Client: The surface my binder covers is a face of strands, flanked by a helix and a loop, on RusA, a prophage-encoded Holliday junction resolvase from Succinivibrio. The binder is a 79-residue minibinder.

Target: MKISFFVPGKPRGKGRPRFFKGHAVTDSKTREYEALVGERAQAAMNDLARCIGLKEADAIIDKPCDVYVVAFFAVPKSYSKVKRECALNQVLKPNKPDADNIAKIVLDGMNGIAFSDDAHVWRVVCEKRYSDTIEGVQVNVYWEEV

Starting binder: MKTKLELLVEVLEKFKKKYPLYASMLADLIEQVKKSGNPENYIKPAKGLGKMKGYPEEEQKFNRDLAAEYEKLVEKSNQ

In silico complex, binder last:
Amino acid sequence: MKISFFVPGKPRGKGRPRFFKGHAVTDSKTREYEALVGERAQAAMNDLARCIGLKEADAIIDKPCDVYVVAFFAVPKSYSKVKRECALNQVLKPNKPDADNIAKIVLDGMNGIAFSDDAHVWRVVCEKRYSDTIEGVQVNVYWEEV
Amino acid sequence: MKTKLELLVEVLEKFKKKYPLYASMLADLIEQVKKSGNPENYIKPAKGLGKMKGYPEEEQKFNRDLAAEYEKLVEKSNQ
């Protein structure tokens, strides 16, 4: 069993909450990107439910699953020609956001949509790459049928 | 005479029917391709994912097959 979806736009990470006056604060762009993850995950789950003949609520993943995340970053325009070539050849890798924070926003965006509880995710693979053609996050989720 | 953009859209529509699990993702990709006007923005990443070590083999094959079908149609249209 599997789903696949793509989340367009600059990849964002979800780090530790910052606190201001006793309240957790997350910027609006991060919340919007997490919501977009959820939207694209929901569309993929709807496709799955349709393909296997289940109601959408019955298609939710409640089993151990793998999550694969590939984040594509634009090469900064300030890079020299040599540095740009290193980035596009995958010699130079994106430093920020941290890969675990990218995985976090993807898992949080899917929680309650693709899987009932992110505790079902027993393996996460997250890669960051530069690209000169696309910007976004490719997500794949795999689990076994019973 | 079909443009490269039109050929890519044809491939994506074919794959949308062939891979119903990916229907919504491919529908969104078709809309994005029509807006950008540059097929290479999508074929180059597909080739990259088709060769990405550690990426699931089924997804590598999907991406390779998509890129190969596009290139086949482009080559045919140049004859």

Consultant: Bear in mind that the structures and binding effects here, however believable, are computed and not measured. Each trial makes swaps in the binder and is compared with the baseline, the best design up to that point.

Client: The binder's Leu21 sits in a loop against the target's Lys2, Leu48 and Cys51. Does phenylalanine in place of Leu21 weaken binding?

Consultant: Yes, predicted binding falls sharply. The ring keeps the target's Leu48 and Cys51 and reaches Ile52, but leaves Lys2. Both side chains are hydrophobic, so shape is probably the difficulty.

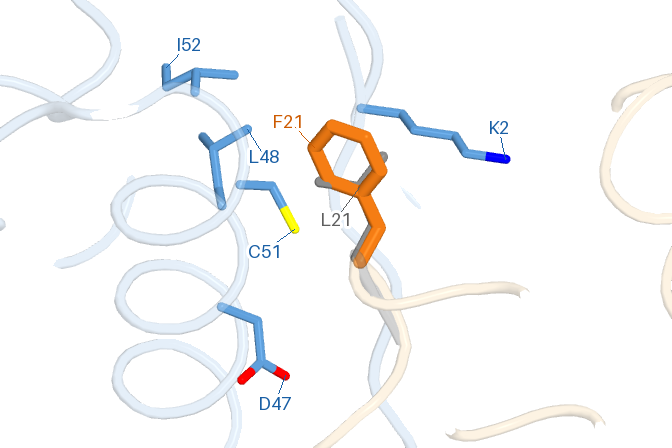
Phenylalanine in place of Leu21 near the target's Lys2, Leu48, Cys51 and Ile52, with the old side chain gray, the new one orange and target residues blue. Each close-up shows one of several predicted models, with close polar atoms joined by dashes; the discussion ignores those that don't recur across predictions.

Client: Ser24, in helix 2, touches the target's Ala43 and hydrogen-bonds to Asp47 through side chain and backbone. What's the verdict on aspartate in place of Ser24?

Consultant: Unfavourable, with much weaker predicted binding. The binder has no reliable modelled position on the target. Aspartate would put a negative charge beside Asp47 and remove a hydroxyl donor, which plausibly explains it.

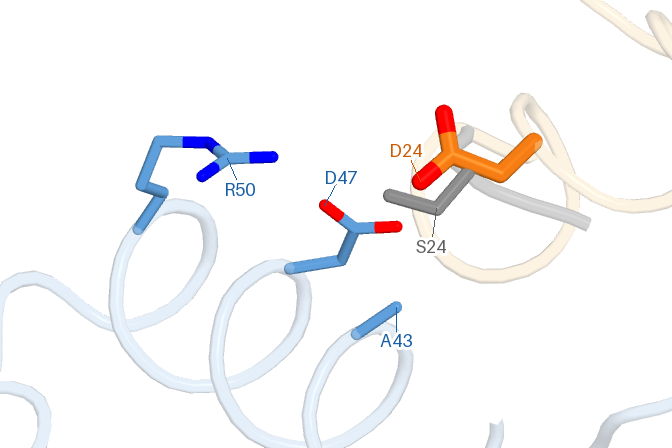
Aspartate in place of Ser24, with the target's Ala43, Asp47 and Arg50.

Client: Gly50, in helix 3, makes no lasting contact with the target. Suppose I introduce alanine in place of Gly50. What happens to binding?

Consultant: Predicted binding increases, and this becomes the baseline. Alanine makes no lasting contact either, so the benefit looks indirect. It favours a helix more than glycine does and may steady this one.

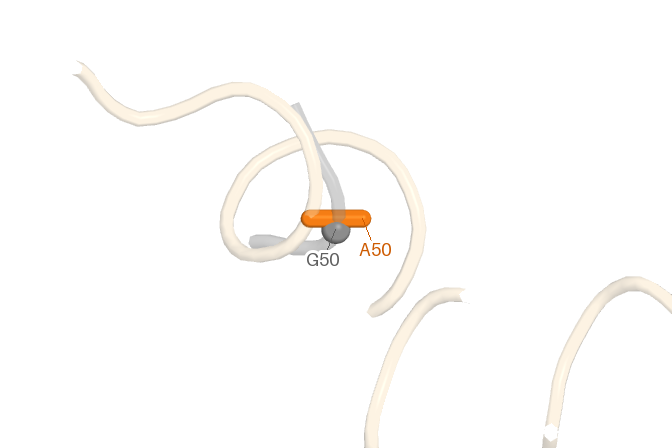
Alanine in place of Gly50, with no target residue near enough to draw.

Client: Would leucine in place of Ser24, together with phenylalanine in place of Leu49, help or hurt? The serine bonds to the target's Asp47, and Leu49, in helix 3, rests on the target's Val70 and Phe72.

Consultant: Hurt, badly, in the prediction, which finds no dependable arrangement for the complex. Leucine lacks the serine's hydroxyl, and phenylalanine may crowd the strands, but the pair doesn't reveal which matters more.

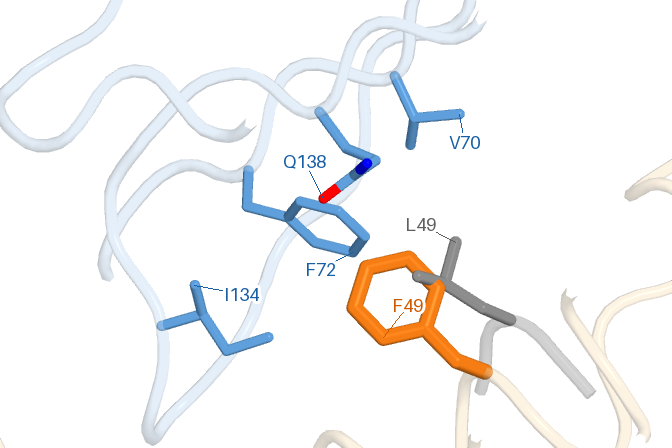
Phenylalanine in place of Leu49, with the target's Val70, Phe72, Ile134 and Gln138.

Client: Gly54, in the loop after helix 3, just grazes the target's Tyr68. Does isoleucine in place of Gly54 weaken binding?

Consultant: It does, by a wide predicted margin. Isoleucine reaches the target's Glu127, but the binder's Met52 loses that residue, Leu49 leaves Val70, and Tyr55 loses its hydrogen bond to Asn140. The loop may need a backbone shape that comes easily only to glycine.

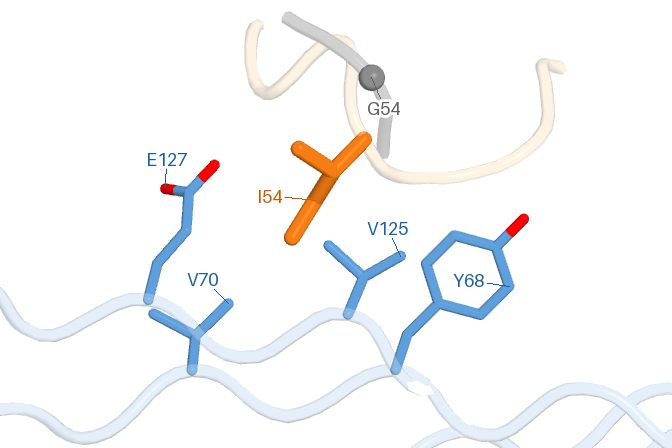
Isoleucine in place of Gly54, with the target's Tyr68, Val70, Val125 and Glu127.

Client: Lys44, in helix 3, forms a salt bridge with the target's Asp132 and touches Thr133. What's the verdict on tyrosine in place of Lys44?

Consultant: Neutral. Predicted binding is about the same, so the baseline stands. Tyrosine only brushes Asp132, while the binder's Met25, Gln32 and Leu49 pick up the target's Phe6, Pro8 and Gln138, respectively. Those gains may offset the missing salt bridge.

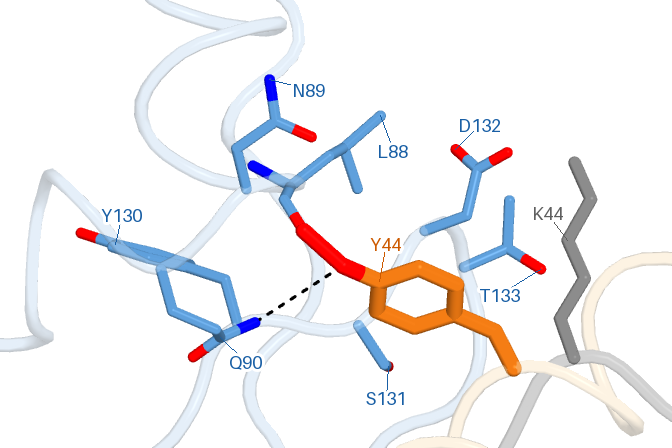
Tyrosine in place of Lys44, with target residues including Leu88, Asp132 and Thr133.

Client: Back to Leu49, which lies on the target's Val70 and Phe72. If I introduce tryptophan in place of Leu49, what happens?

Consultant: Predicted binding decreases steeply. Tryptophan keeps Phe72 and reaches the target's Phe6 and Ile134, but gives up Val70. The binder's Met25, Met52 and Glu59 also lose contacts with Ser4, Glu127 and Tyr142, respectively. A large ring seems to unseat its neighbours, which would fit the earlier phenylalanine pair too.

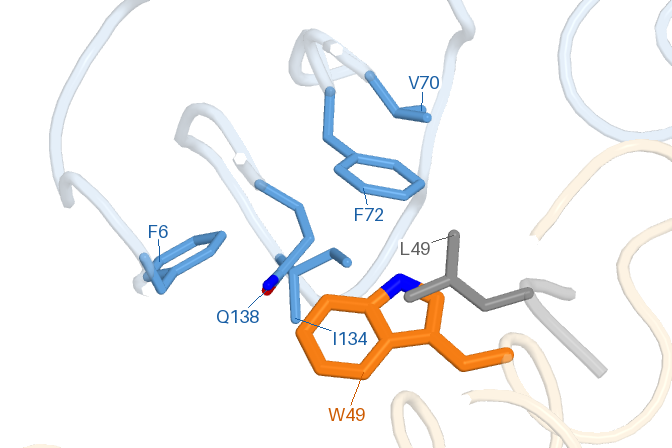
Tryptophan in place of Leu49, with the target's Phe6, Val70, Phe72, Ile134 and Gln138.

Client: Ala23, in helix 2, lightly touches the target's Asp47. Would valine in place of Ala23 help or hurt?

Consultant: Hurt, and the predicted loss is large. Valine merely skims the target's Asp47 and Arg50, and the binder's Glu59 no longer lies against Tyr142. The contacts don't explain so big a drop, though a branched side chain may suit the helix poorly.

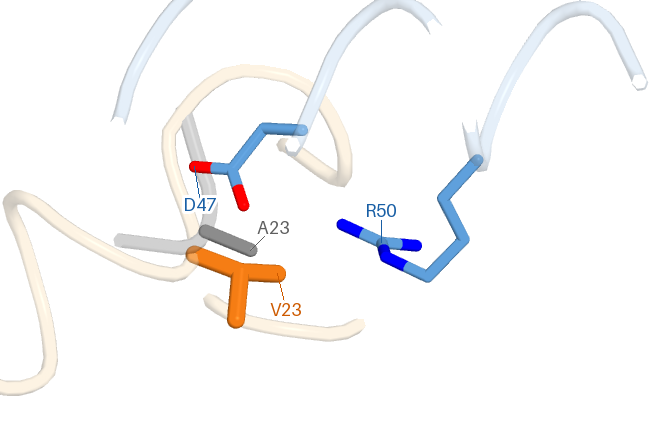
Valine in place of Ala23, with the target's Asp47 and Arg50.

Client: Pro20, in the loop before helix 2, leans on the target's Cys51. Does glycine in place of Pro20 weaken binding?

Consultant: Yes, binding is predicted to be weaker. Glycine makes only faint contact with the target's Asp47 and Cys51, although the binder's Met25 gains Phe6. Proline probably supplies both a nonpolar surface and a stiffer loop.

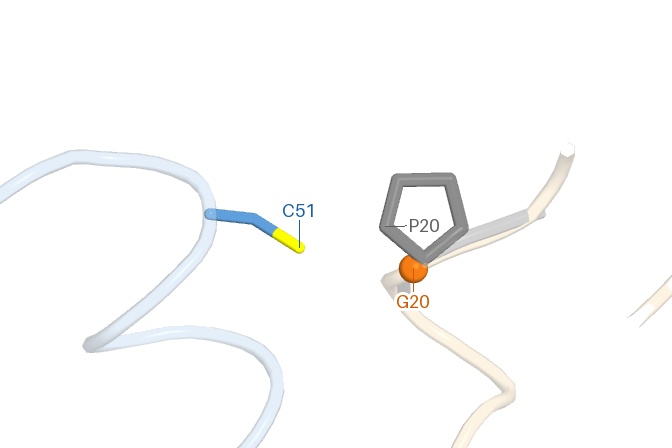
Glycine in place of Pro20, with the target's Cys51.

Client: Glu59, in helix 4, forms a salt bridge with the target's Lys2, touches Asn140 and Tyr142, and hydrogen-bonds to that tyrosine. What's the verdict on glutamine in place of Glu59?

Consultant: Strongly unfavourable for predicted binding. Of those partners, glutamine keeps only Asn140, and the binder's Leu49 and Met52 lose the target's Val70 and Glu127. The two side chains are nearly the same size, which points to the negative charge as the anchor.

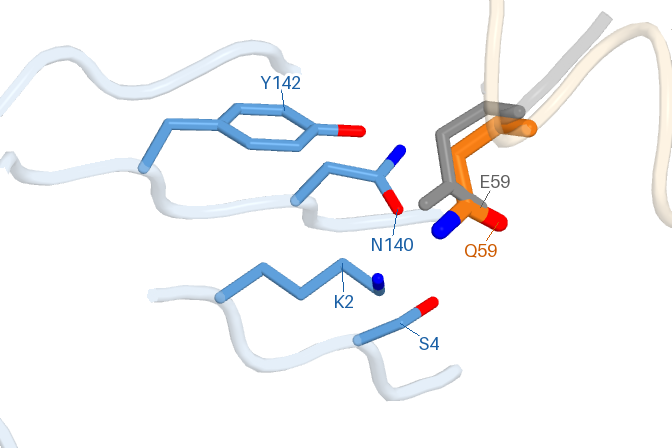
Glutamine in place of Glu59, with the target's Lys2, Ser4, Asn140 and Tyr142.

Client: Say I introduce leucine in place of Pro20 and aspartate in place of Glu40. The proline meets the target's Cys51, while Glu40, in helix 3, hardly reaches Thr133. What happens?

Consultant: Predicted binding drops heavily, and the binder's placement becomes uncertain. Losing proline's rigidity would agree with the glycine result, but aspartate might also unsettle helix 3. Neither swap can be blamed alone.

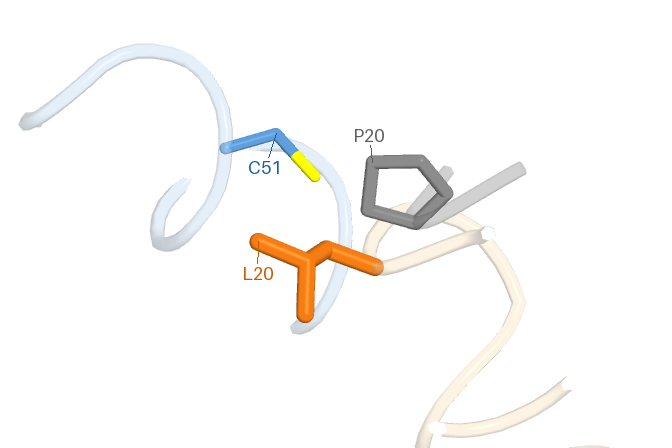
Leucine in place of Pro20, with the target's Cys51.

Client: Would arginine in place of Lys44 help or hurt? The lysine still pairs with the target's Asp132 and touches Thr133.

Consultant: Help, by the prediction, and it joins Ala50 in the baseline. Arginine keeps the salt bridge and reaches the target's Leu88. The binder's Asn41 gains a hydrogen bond to Thr133 and Met25 meets Phe6, though Pro45 leaves Ile134. Since tyrosine is tolerated, the charge seems dispensable, but charge with longer reach may give an advantage.

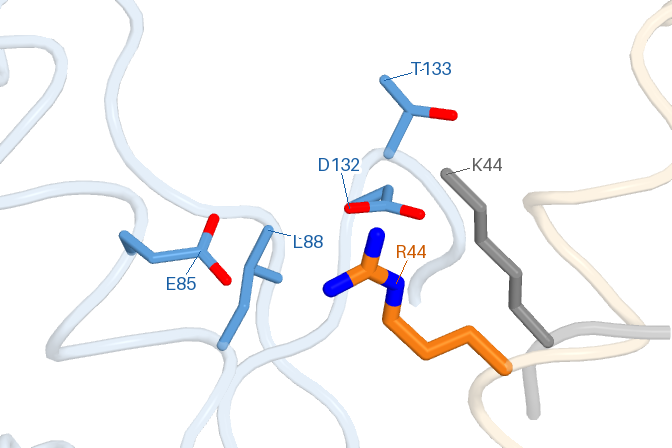
Arginine in place of Lys44, with the target's Glu85, Leu88, Asp132 and Thr133.

Client: Met25, in helix 2, lies along the target's Ser4, Phe5 and Phe6. Does tyrosine in place of Met25 weaken binding?

Consultant: Yes, greatly, as modelled. Tyrosine keeps both phenylalanines and adds a hydrogen bond to the target's Gln138, but loses Ser4, and the binder's contacts around Thr133 rearrange. Flexible methionine probably follows this strand better than a rigid ring, even one offering a hydrogen bond.

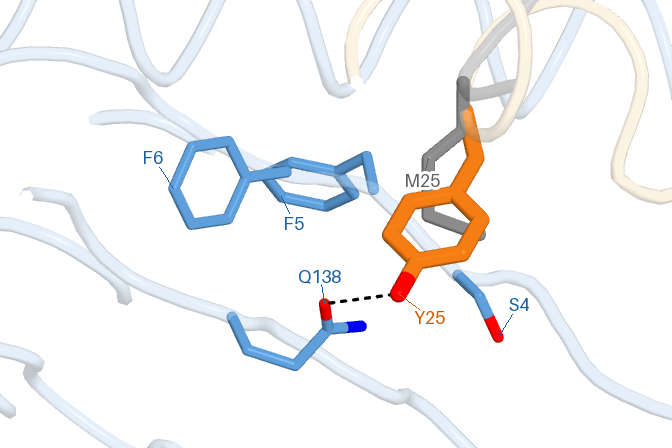
Tyrosine in place of Met25, with the target's Ser4, Phe5, Phe6 and Gln138.

Client: What's the verdict on glutamate in place of Leu21, the residue nestled against the target's Lys2, Leu48 and Cys51?

Consultant: Unfavourable, with far weaker predicted binding. Glutamate scarcely meets the target's Lys2, Asp47 and Cys51, and the binder's Glu59 loses its salt bridge to Lys2. Taken with phenylalanine, this suggests the spot needs both leucine's shape and its nonpolar character.

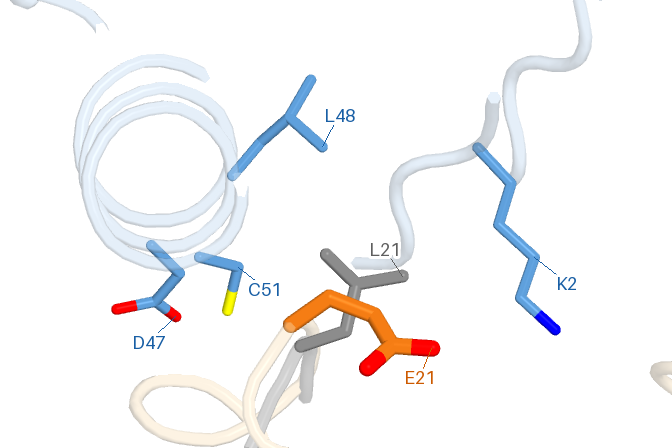
Glutamate in place of Leu21, with the target's Lys2, Asp47, Leu48 and Cys51.

Client: Asp28, in helix 2, forms a salt bridge with the target's Arg40, and Asn41, in helix 3, hydrogen-bonds to Thr133. What happens if I introduce valine in place of Asp28 and glycine in place of Asn41?

Consultant: Predicted binding increases, and both swaps enter the baseline. Valine rests against the target's Pro8 and Arg40, while glycine only brushes the loop around Thr133. The binder's Leu29 gains Phe6, Gln32 gains Pro8, and the Gly48 backbone hydrogen-bonds to Arg129, though Met25 leaves Phe6 and Tyr42 leaves Ile134. A closer fit may outweigh the lost polar bonds, but the credit belongs to the pair.

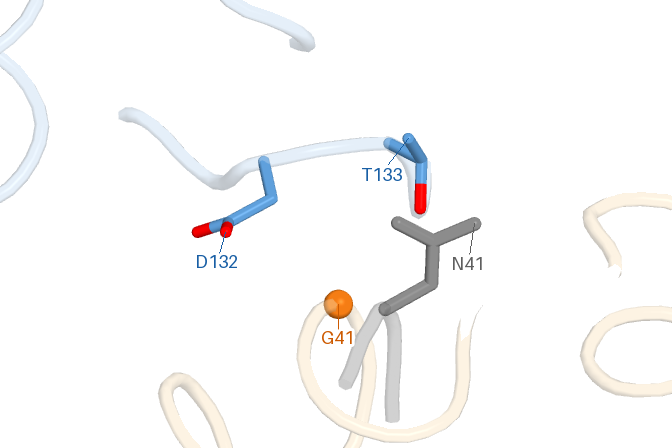
Glycine in place of Asn41, with the target's Asp132 and Thr133.

Client: Pro45, in helix 3, touches the target's Phe72. Would aspartate in place of Pro45 help or hurt?

Consultant: Neither, really. Predicted binding hardly moves, so proline stays. Aspartate keeps Phe72 and hydrogen-bonds to the target's Ser131, and the binder's Met25 and Val28 gain Phe6. But Leu21 loses the target's Lys2, Val28 loses Arg40 and Gln32 loses Pro8, so the changes may cancel.

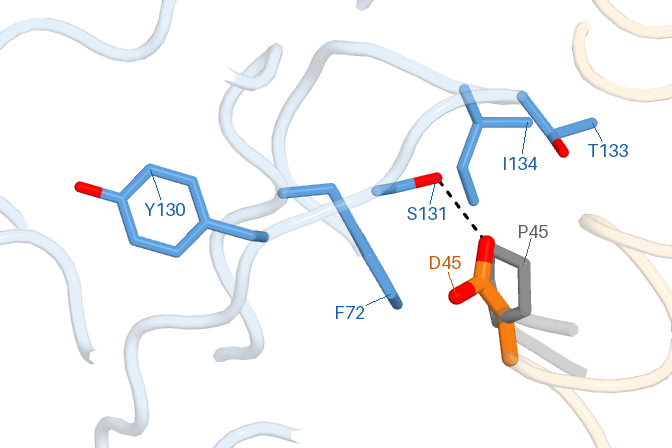
Aspartate in place of Pro45, with the target's Phe72, Tyr130, Ser131, Thr133 and Ile134.

Client: Glu75, in helix 4, has no persistent contact with the target. Does alanine in place of Glu75 weaken binding?

Consultant: No, predicted binding looks unaffected, and the baseline is kept. Alanine also stays clear of the target, and both residues suit a helix, so there is probably little to gain or lose.

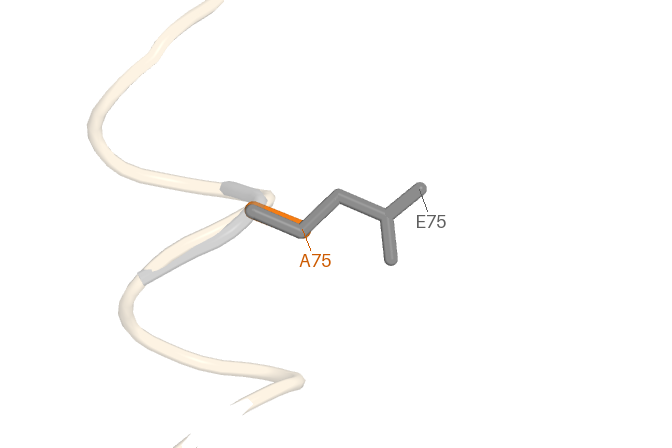
Alanine in place of Glu75, with no target residue near enough to draw.

Client: Which design comes out best overall?

Consultant: The one carrying Val28, Gly41, Arg44 and Ala50. It is predicted to bind far better than the starting design, with a confidently modelled interface.

Final binder: MKTKLELLVEVLEKFKKKYPLYASMLAVLIEQVKKSGNPEGYIRPAKGLAKMKGYPEEEQKFNRDLAAEYEKLVEKSNQ

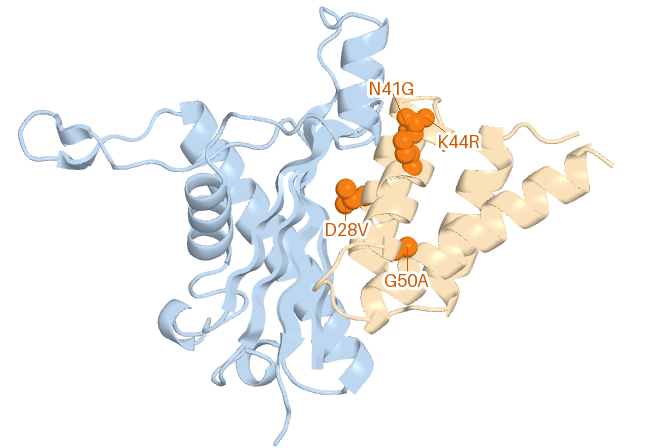
The whole final complex, with the target pale blue, the binder pale orange and side chains that differ from the start as orange spheres.

Client: So what does this target want from a binder?

Consultant: Along the target's helix, the predictions favour the binder's rigid Pro20 and nonpolar Leu21 at Cys51, a small Ala23, and Ser24 bonding to Asp47. On the strands, they favour aliphatic side chains, with Met25 along the target's Ser4 and Phe5 and Leu49 on Val70 and Phe72. The binder's Glu59 should stay acidic for the target's Lys2 and Tyr142. Its Tyr22 and Glu58 also engage Lys2, and Tyr55 bonds to Asn140, though those three are untested.

They also favour the binder's Arg44 spanning the target's Asp132 and Leu88, helix-friendly Ala50, and Val28 paired with Gly41. Binder positions 45 and 75 look tolerant. The predictions argue against aromatic rings at 21, 25 and 49, acids at 21 and 24, and branched side chains at 23 and 54, even where these offer new contacts.